Client: A loop phenylalanine stands out at this site, lying where the nanobody's CDR1 and CDR3 come together. The target is a gamma-glutamylcyclotransferase family protein from Rhodothermales.

Target sequence: MTNAPSHLMTYGSLMQATGMQQKLGVAPQLAFEAPCHVHGRLYDLGDFPGAVPVQEGAGDDEDATVQGELYRLRSTNVLTRIDQYEGYDPNRESASLFVRRPVIAKPMDIRAWIYWYNGSVDGVPVVESGQWPAGHQGAA

Starting nanobody: QVQLVESGGGLVQPGGRLRLSCAASGFTSKGYTMQWYRQSPGTERELVAAIISRNDSTDYGDSVKGRFTISRDNAKTTVYLEMNSLKPEDTATYYCSAKVKLDQYWGRGTQVTVSS

Folding the sequences together gives this model.
């Protein structure tokens, strides 16, 4: 409990530019700190991306990264609302679309929460840059 | 527009089997979850089974564990509920549901009646 991350890394529909933080009413509880990245592979799910973890040093994509934004949580109560948005139910993780896990946000080496995509990536396009959106989504 | 269309309901004798199908269309996202719910008159709607497409991960309501199986086709557009060893208490309207972030969608339901 006391070792829970005090930060959140976002890489998709919860990033600043999307407007979703305001729509959910969570923006006051999220203090933007910096751009960041984590080890992971990013997939294009259409309306939003999904990131999956990769093992450091494993396979061809050992250096794959997901680009995002680091926020300090002003209140951990905000995670209840974000969990609902991401489809994370800690009592039913096997049926959750995204699962919340700790990760190390680089380059600052800060522990943060991330929402990993928990569904199949079979047939889902990889976002090679690791960045969502890559400036202008209209190109895609 | 997301649409969910259930089929496969009907009248069956106790101990029988049925296979329900839910055809999903109109999603703009590849990431979503699918569920089956059921409701008998005078009761609250209850979760029967849920699935995501990773590692055949599933969840079941306690009253159907071991008797019902949820599955998906390779195209991930149709979800099935195989119901075995049916009992009169399984009589209900069965609803297909899908969830994408906060958006939840429902089919119109299909009736399952288990009666001798």
């Amino acid at each position: 409990m006391t070792n829970a991350p005090s930060h959140l890394m976002t890489y998709g529909s919860l990033m600043q530019a999307t407007g979703m933080q305001q729509k959910l009413g969570v923006a006051p509880q999220l203090a933007f700190e910096a751009p960041c990245h984590v080890h992971g592979r990013l997939y294009d799910l259409g309306d939003f991306p999904g990131a999956v973890p990769v093992q450091e040093g494993a396979g061809d994509d050992e250096d794959a990264t997901v680009q995002g934004e680091l926020y300090r949580l002003r209140s951990t109560n905000v995670l209840t609302r974000i969990d609902q948005y991401e489809g994370y139910d800690p009592n039913r993780e096997s049926a959750s679309l995204f699962v919340r896990r700790p990760v190390i946000a680089k380059p600052m080496d800060i522990r943060a929460w991330i929402y990993w995509y928990n569904g199949s990536v079979d047939g889902v396009p990889v976002v090679e840059s690791g960045q969502w959106p890559a400036g202008h989504q209209g190109a895609a | 527009q997301v649409q969910l269309v259930e089929s496969g309901g009907g009248l069956v004798q106790p101990g029988g089997r049925l296979r329900l199908s839910c055809a999903a269309s109109g999603f703009t996202s590849k990431g979503y979850t699918m569920q089956w719910y059921r409701q008998s008159p005078g009761t609250e709607r209850e979760l029967v089974a849920a699935i995501i497409s990773r590692n055949d991960s599933t969840d079941y309501g306690d009253s159907v564990k071991g008797r019902f199986t949820i599955s998906r086709d390779n195209a991930k557009t149709t979800v099935y509920l195989e119901m075995n060893s049916l009992k009169p208490e399984d009589t209900a309207t069965y609803y297909c549901s899908a969830k994408v972030k906060l958006d939840q969608y429902w089919g119109r339901g299909t009736q399952v009646t288990v009666s001798s």

How do they meet?

Consultant: The structures and the effects of mutations all come from computation, with no experiment behind them. Numbering runs sequentially along each chain. That phenylalanine is target Phe48, touched by binder Ser29, Val100 and Lys101. CDR1 also hydrogen-bonds to target Leu45 and Asp47, CDR2 lies by target Ala95 and Asn118, and CDR3 reaches target Tyr85 and Glu86. Each step is compared with the parent sequence, the best design up to that point.

Client: What does Arg54→His/Lys101→Met do to the nanobody?

Consultant: It is expected to hurt badly, leaving no reliable binding pose. In the parent sequence, Arg54 rests on target Ser120, while Lys101 lies against target Phe48 and Tyr85 and forms a salt bridge with Glu86. Methionine cannot supply that charge, a plausible cause, though the two mutations are not separated.

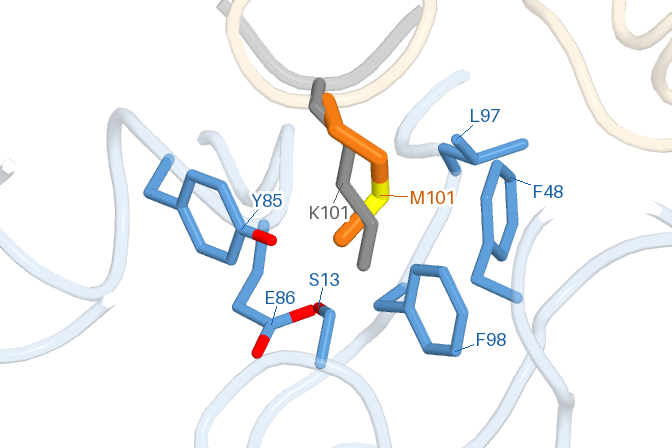
Lys101→Met near target Phe48, Tyr85 and Glu86, with the old side chain gray, the new one orange and target residues blue. Throughout, dashed lines are the polar contacts of just the one model drawn; the description keeps to bonds found in a majority of the models.

Client: And Ser29→Leu in CDR1?

Consultant: This is expected to hurt severely. Ser29 hydrogen-bonds to the backbone of target Leu45 and touches Phe48, whereas the variant cannot be placed with confidence. Leucine lacks the hydroxyl and may be too bulky here.

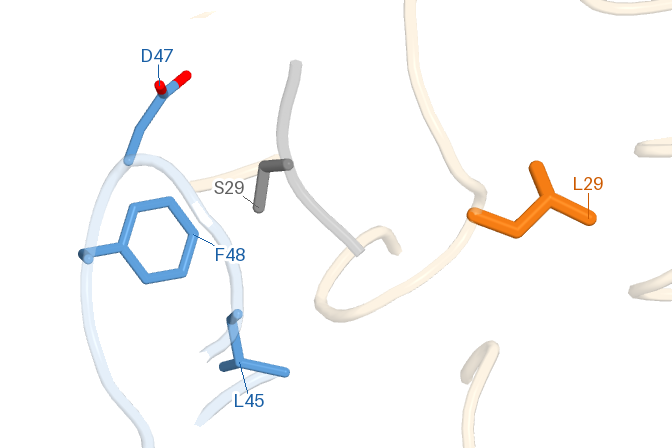
Ser29→Leu laid onto the parent pose, beside target Leu45, Asp47 and Phe48.

Client: What about Arg54→Leu in CDR2?

Consultant: It is expected to hurt. Where arginine rests on target Ser120, leucine only grazes Tyr117, Ser120 and Val124. Binder Ser57 gains a hydrogen bond to the target Ser94 backbone, but Lys30 loses target Pro125. A purely hydrophobic side chain may suit this partly polar patch poorly.

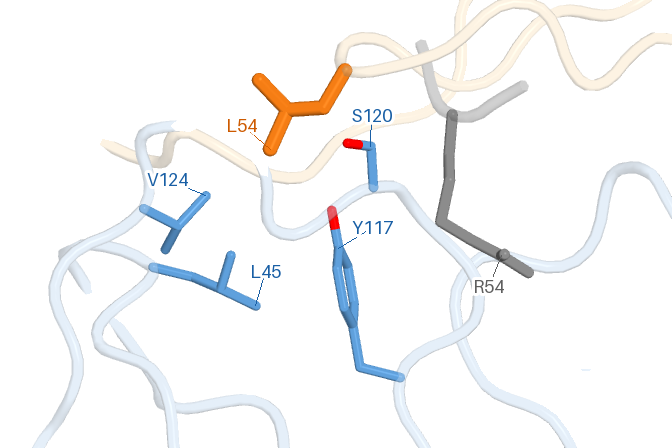
Arg54→Leu with target Leu45, Tyr117, Ser120 and Val124.

Client: How does Ile52→Tyr fare?

Consultant: That mutation is expected to hurt. Ile52, in CDR2, sits against target Ala95 and Asn118, and tyrosine yields no dependable pose. Its ring may not fit between those two target loops.

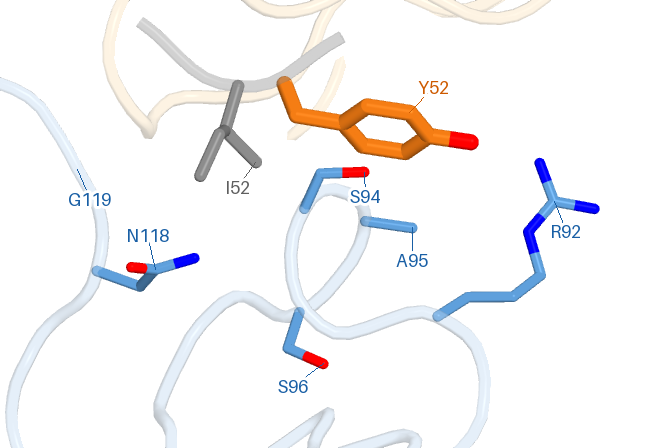
Ile52→Tyr near target Ser94, Ala95, Asn118 and Gly119.

Client: Suppose the step is Gly31→Ile/Ser57→Gln.

Consultant: Expect it to hurt greatly. Gly31, in CDR1, skims target Leu45, Phe48, Leu97 and Tyr117, and Ser57, in CDR2, touches target Ser94. With both enlarged, no trustworthy complex emerges. Crowding is possible at either position.

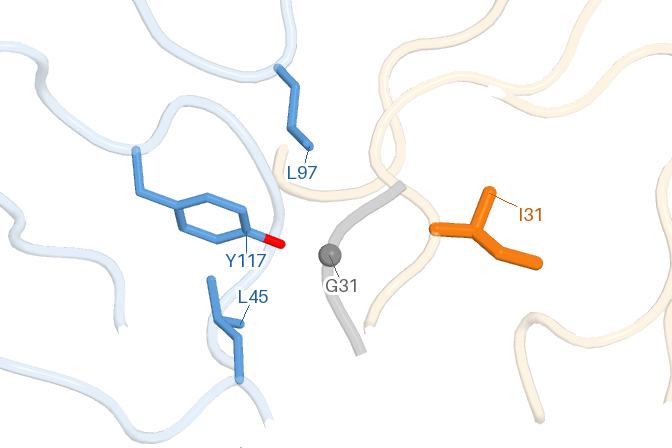
Gly31→Ile laid onto the parent pose, among target Leu45, Leu97 and Tyr117.

Client: What happens with Arg54→Gln?

Consultant: It is expected to make little difference, so the parent sequence stays. Glutamine keeps the contact with target Ser120. The binder gains a hydrogen bond to target Ser94 and contact with Leu24, while losing contacts with Pro125, Leu97 and Gln84. Arginine's charge appears dispensable.

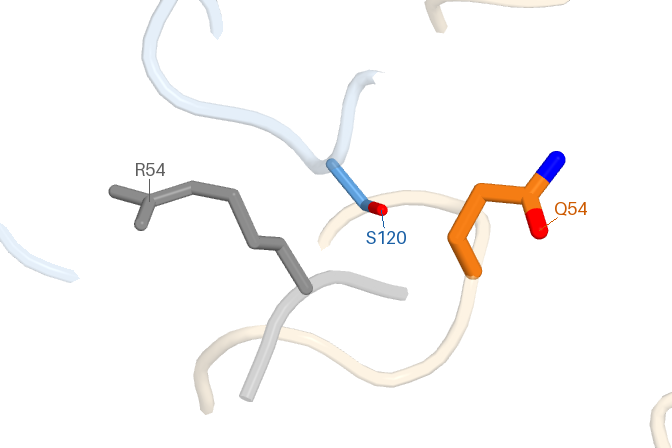
Arg54→Gln beside target Ser120.

Client: And Ile52→Phe/Leu102→Tyr?

Consultant: Together they are expected to hurt a great deal, and the pose becomes uncertain. Rings replace aliphatic side chains that meet target Ala95 and Asn118 from CDR2, and Gln84 and Tyr85 from CDR3. The result echoes tyrosine at 52, but the share due to position 102 is unknown.

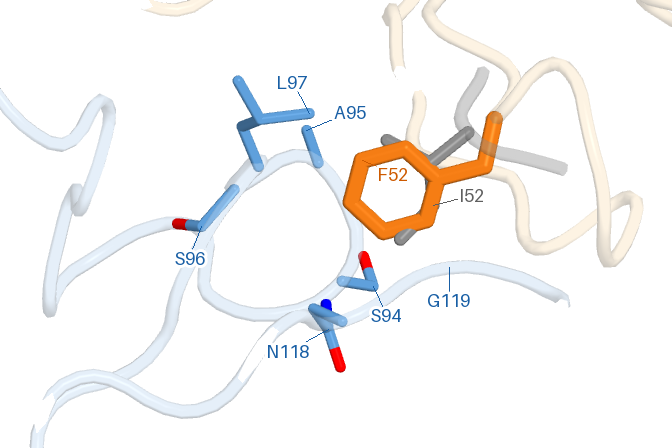
Ile52→Phe near target Ala95, Leu97 and Asn118.

Client: What does Gly31→Ile do alone?

Consultant: Even alone it is expected to hurt badly, again with no credible pose. Glycine's light contact with target Leu45, Phe48, Leu97 and Tyr117 might look like a pocket waiting to be filled. More likely there is no room for isoleucine, or the loop needs glycine's backbone freedom.

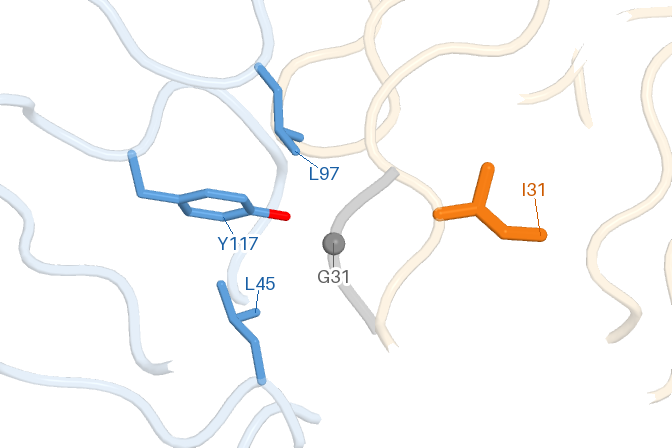
Gly31→Ile on the parent pose, with target Leu45, Leu97 and Tyr117.

Client: How about its neighbor, Tyr32→Ser?

Consultant: This is expected to hurt heavily. Tyr32 only brushes target Leu97, so its contacts do not explain why the variant has no settled pose. The ring may support the binder's own loops.

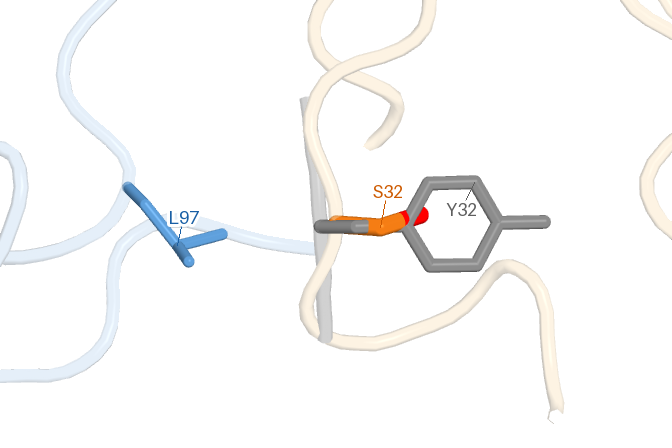
Tyr32→Ser beside target Leu97.

Client: What of Lys30→Phe?

Consultant: Phenylalanine is expected to hurt. It keeps the backbone hydrogen bond and packing with target Leu45 but gives up lysine's contacts with Val124 and Pro125. Next door, binder Ser29 loses its hydrogen bond to target Leu45 and its contact with Phe48, suggesting that the ring disturbs CDR1.

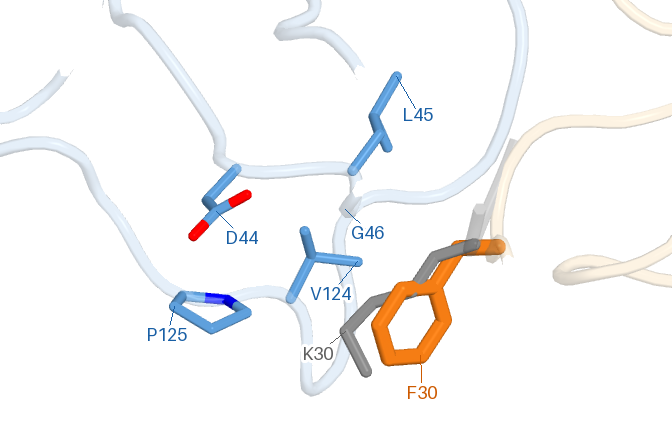
Lys30→Phe near target Leu45, Val124 and Pro125.

Client: And Ser53→Gln in CDR2?

Consultant: It is expected to hurt. Neither residue holds a steady contact with the target, and the only loss is between binder Lys30 and target Pro125. The contacts offer little explanation.

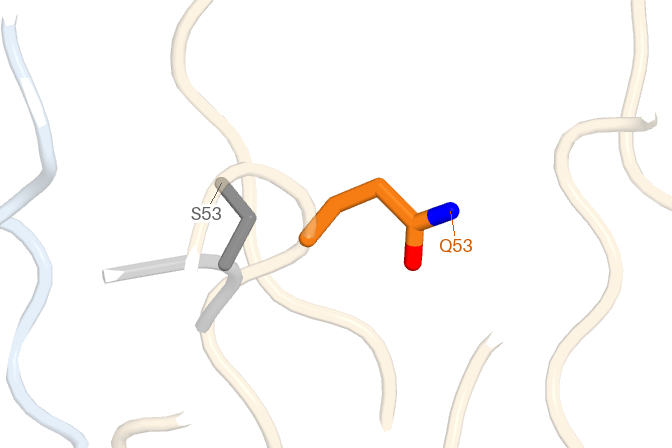
Ser53→Gln, with no target residue close enough to be drawn.

Client: What comes of Arg54→Thr?

Consultant: This step is expected to help, and it becomes the parent sequence. Threonine only grazes target Ser120, but binder Ile52 gains contact with target Leu97, while CDR1 loses contacts with target Phe48 and Pro125. Given the leucine and glutamine results, a side chain both short and polar may let CDR2 settle better.

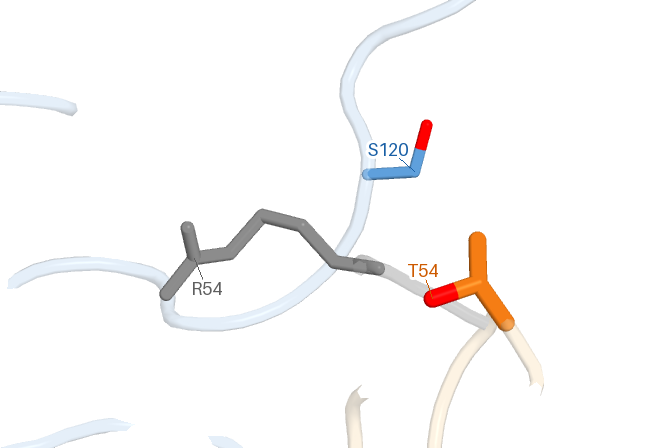
Arg54→Thr beside target Ser120.

Client: On that background, what does Lys30→Ile/Thr58→Ala do?

Consultant: The pair is expected to help, and both are carried forward. Ile30 keeps the backbone hydrogen bond to target Leu45 and leans on that leucine instead of Val124. Ala58 retains threonine's backbone hydrogen bond to target Ser94. Binder Ser29 regains target Phe48, and Thr54 now hydrogen-bonds to target Tyr117 and the Ser120 backbone, while binder Ser53 releases Ser120 and Leu102 loses target Gln84. Isoleucine against leucine is a sensible hydrophobic match, but neither mutation can be credited alone.

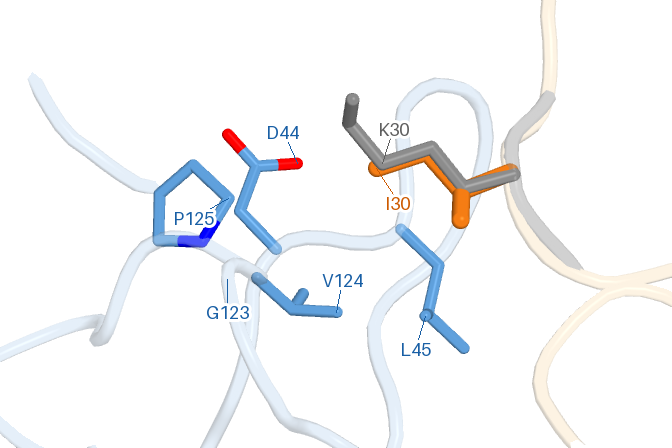
Lys30→Ile near target Asp44, Leu45, Val124 and Pro125.

Client: And then Ile30→Tyr?

Consultant: That is expected to hurt. Tyrosine keeps the interactions with target Leu45 and adds Val124 and Pro125, and binder Thr33 gains target Leu97. Those gains do not explain the result, though it agrees with phenylalanine in suggesting that rings suit this position poorly.

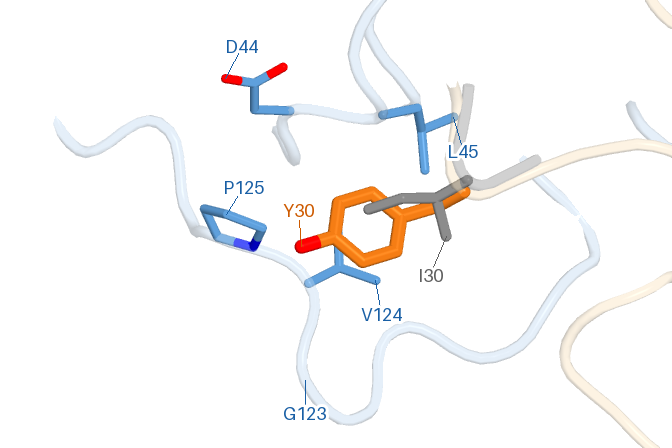
Ile30→Tyr near target Leu45, Val124 and Pro125.

Client: What about Ile52→Trp/Lys101→Asn?

Consultant: They are expected to hurt severely, with no reliable pose remaining. Ile52 now nestles against target Ala95, Ser96, Leu97, Asn118 and Gly119, where tryptophan is probably too large. Asparagine lacks lysine's reach and its charge for target Glu86. Either could be responsible.

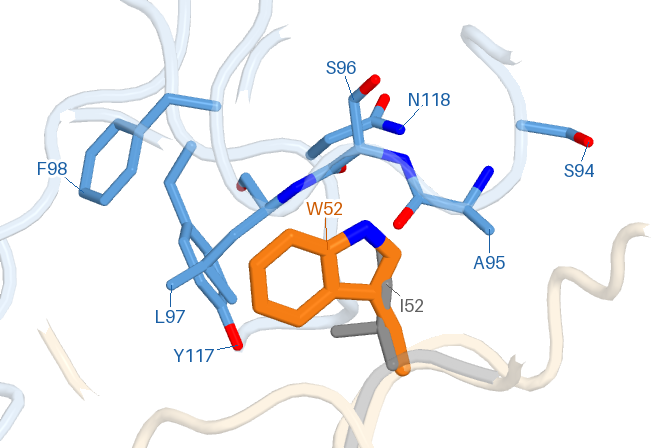
Ile52→Trp laid onto the parent pose, among target Ala95, Ser96, Leu97 and Asn118.

Client: How does Thr54→Phe/Lys101→Ile turn out?

Consultant: This combination is expected to hurt greatly, and its placement is uncertain. Phenylalanine has no hydroxyl for Thr54's hydrogen bonds to target Tyr117 and Ser120, and isoleucine cannot form the salt bridge with target Glu86. Both losses may contribute.

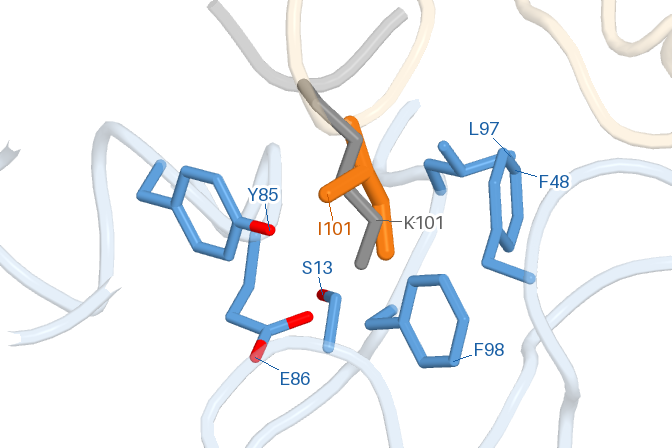
Lys101→Ile near target Phe48, Tyr85 and Glu86.

Client: What does Asn55→Ser do in CDR2?

Consultant: Serine is expected to help, and it joins the parent sequence. It gives up asparagine's hydrogen bond to the target Asn118 backbone and just brushes Gly119. However, binder Thr54 gains a backbone-to-backbone hydrogen bond with target Ser120, so the smaller residue may let the two loops align more closely.

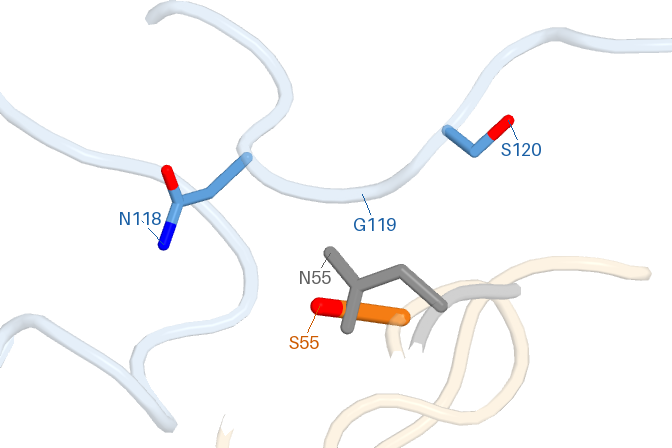
Asn55→Ser beside target Asn118, Gly119 and Ser120.

Client: And Ser53→Asn?

Consultant: Essentially no change is expected, and serine stays. Ser53 grazes target Tyr117, while asparagine has no steady partner. Binder Thr33 and Ser55 gain target Leu97 and Gly119, while binder Ser29 and Leu102 lose target Phe48 and Lys23, shifts that may cancel out.

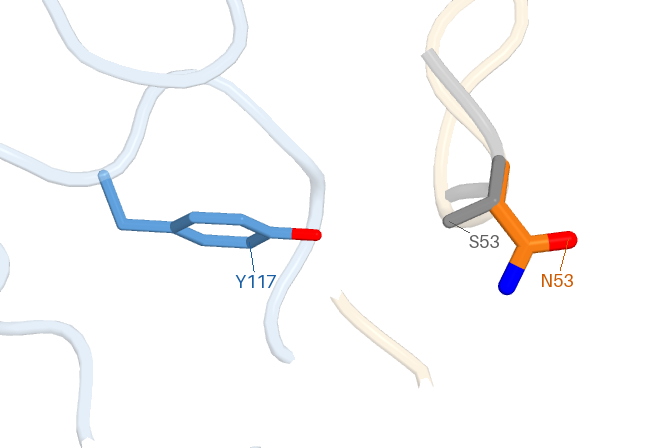
Ser53→Asn beside target Tyr117.

Client: Which design comes out best overall?

Consultant: The one carrying Lys30→Ile/Arg54→Thr/Asn55→Ser/Thr58→Ala. It is predicted to be far better than the start, with a confidently modelled interface.

Final nanobody: QVQLVESGGGLVQPGGRLRLSCAASGFTSIGYTMQWYRQSPGTERELVAAIISTSDSADYGDSVKGRFTISRDNAKTTVYLEMNSLKPEDTATYYCSAKVKLDQYWGRGTQVTVSS

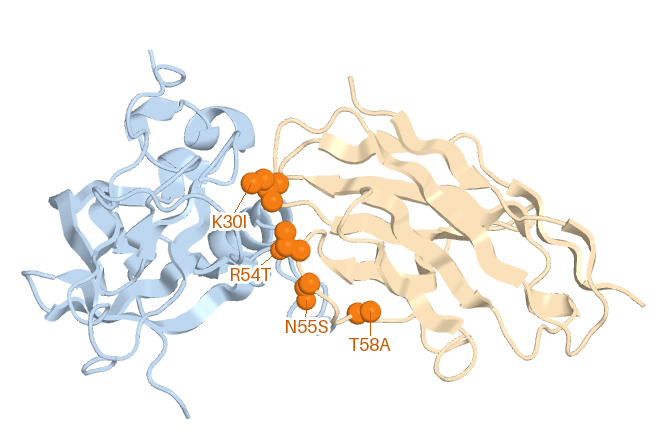
The whole final complex, with the target pale blue, the binder pale orange and side chains that differ from the start as orange spheres.

Client: So what does this target want from a binder?

Consultant: In CDR1, the predictions favor a close fit along the target loop from Leu45 to Phe48. Binder Thr28 and Ser29 supply small hydrogen-bonding side chains, Ile30 offers its backbone and an aliphatic surface, and Gly31 and Tyr32 are best retained.

In CDR2, they favor isoleucine at 52 between the target loops, with short polar residues at 54 and 55, where Thr54 bonds to target Tyr117 and Ser120. Binder Ser57 hydrogen-bonds to target Ser94, and binder Leu47, Asp59 and Tyr60 meet target Arg92.

In CDR3, the favored design has Val100 on target Phe48, Leu102 against target Met20, Lys23, Leu24 and Tyr85, and a long, positive Lys101 paired with target Glu86. Keeping that lysine looks prudent, although it is only ever replaced alongside another mutation.

The predictions argue against rings at binder positions 30 and 52, branched hydrophobic residues at 29 and 31, glutamine at 53 and leucine at 54. On the whole, they favor compact side chains and backbone hydrogen bonds over added bulk.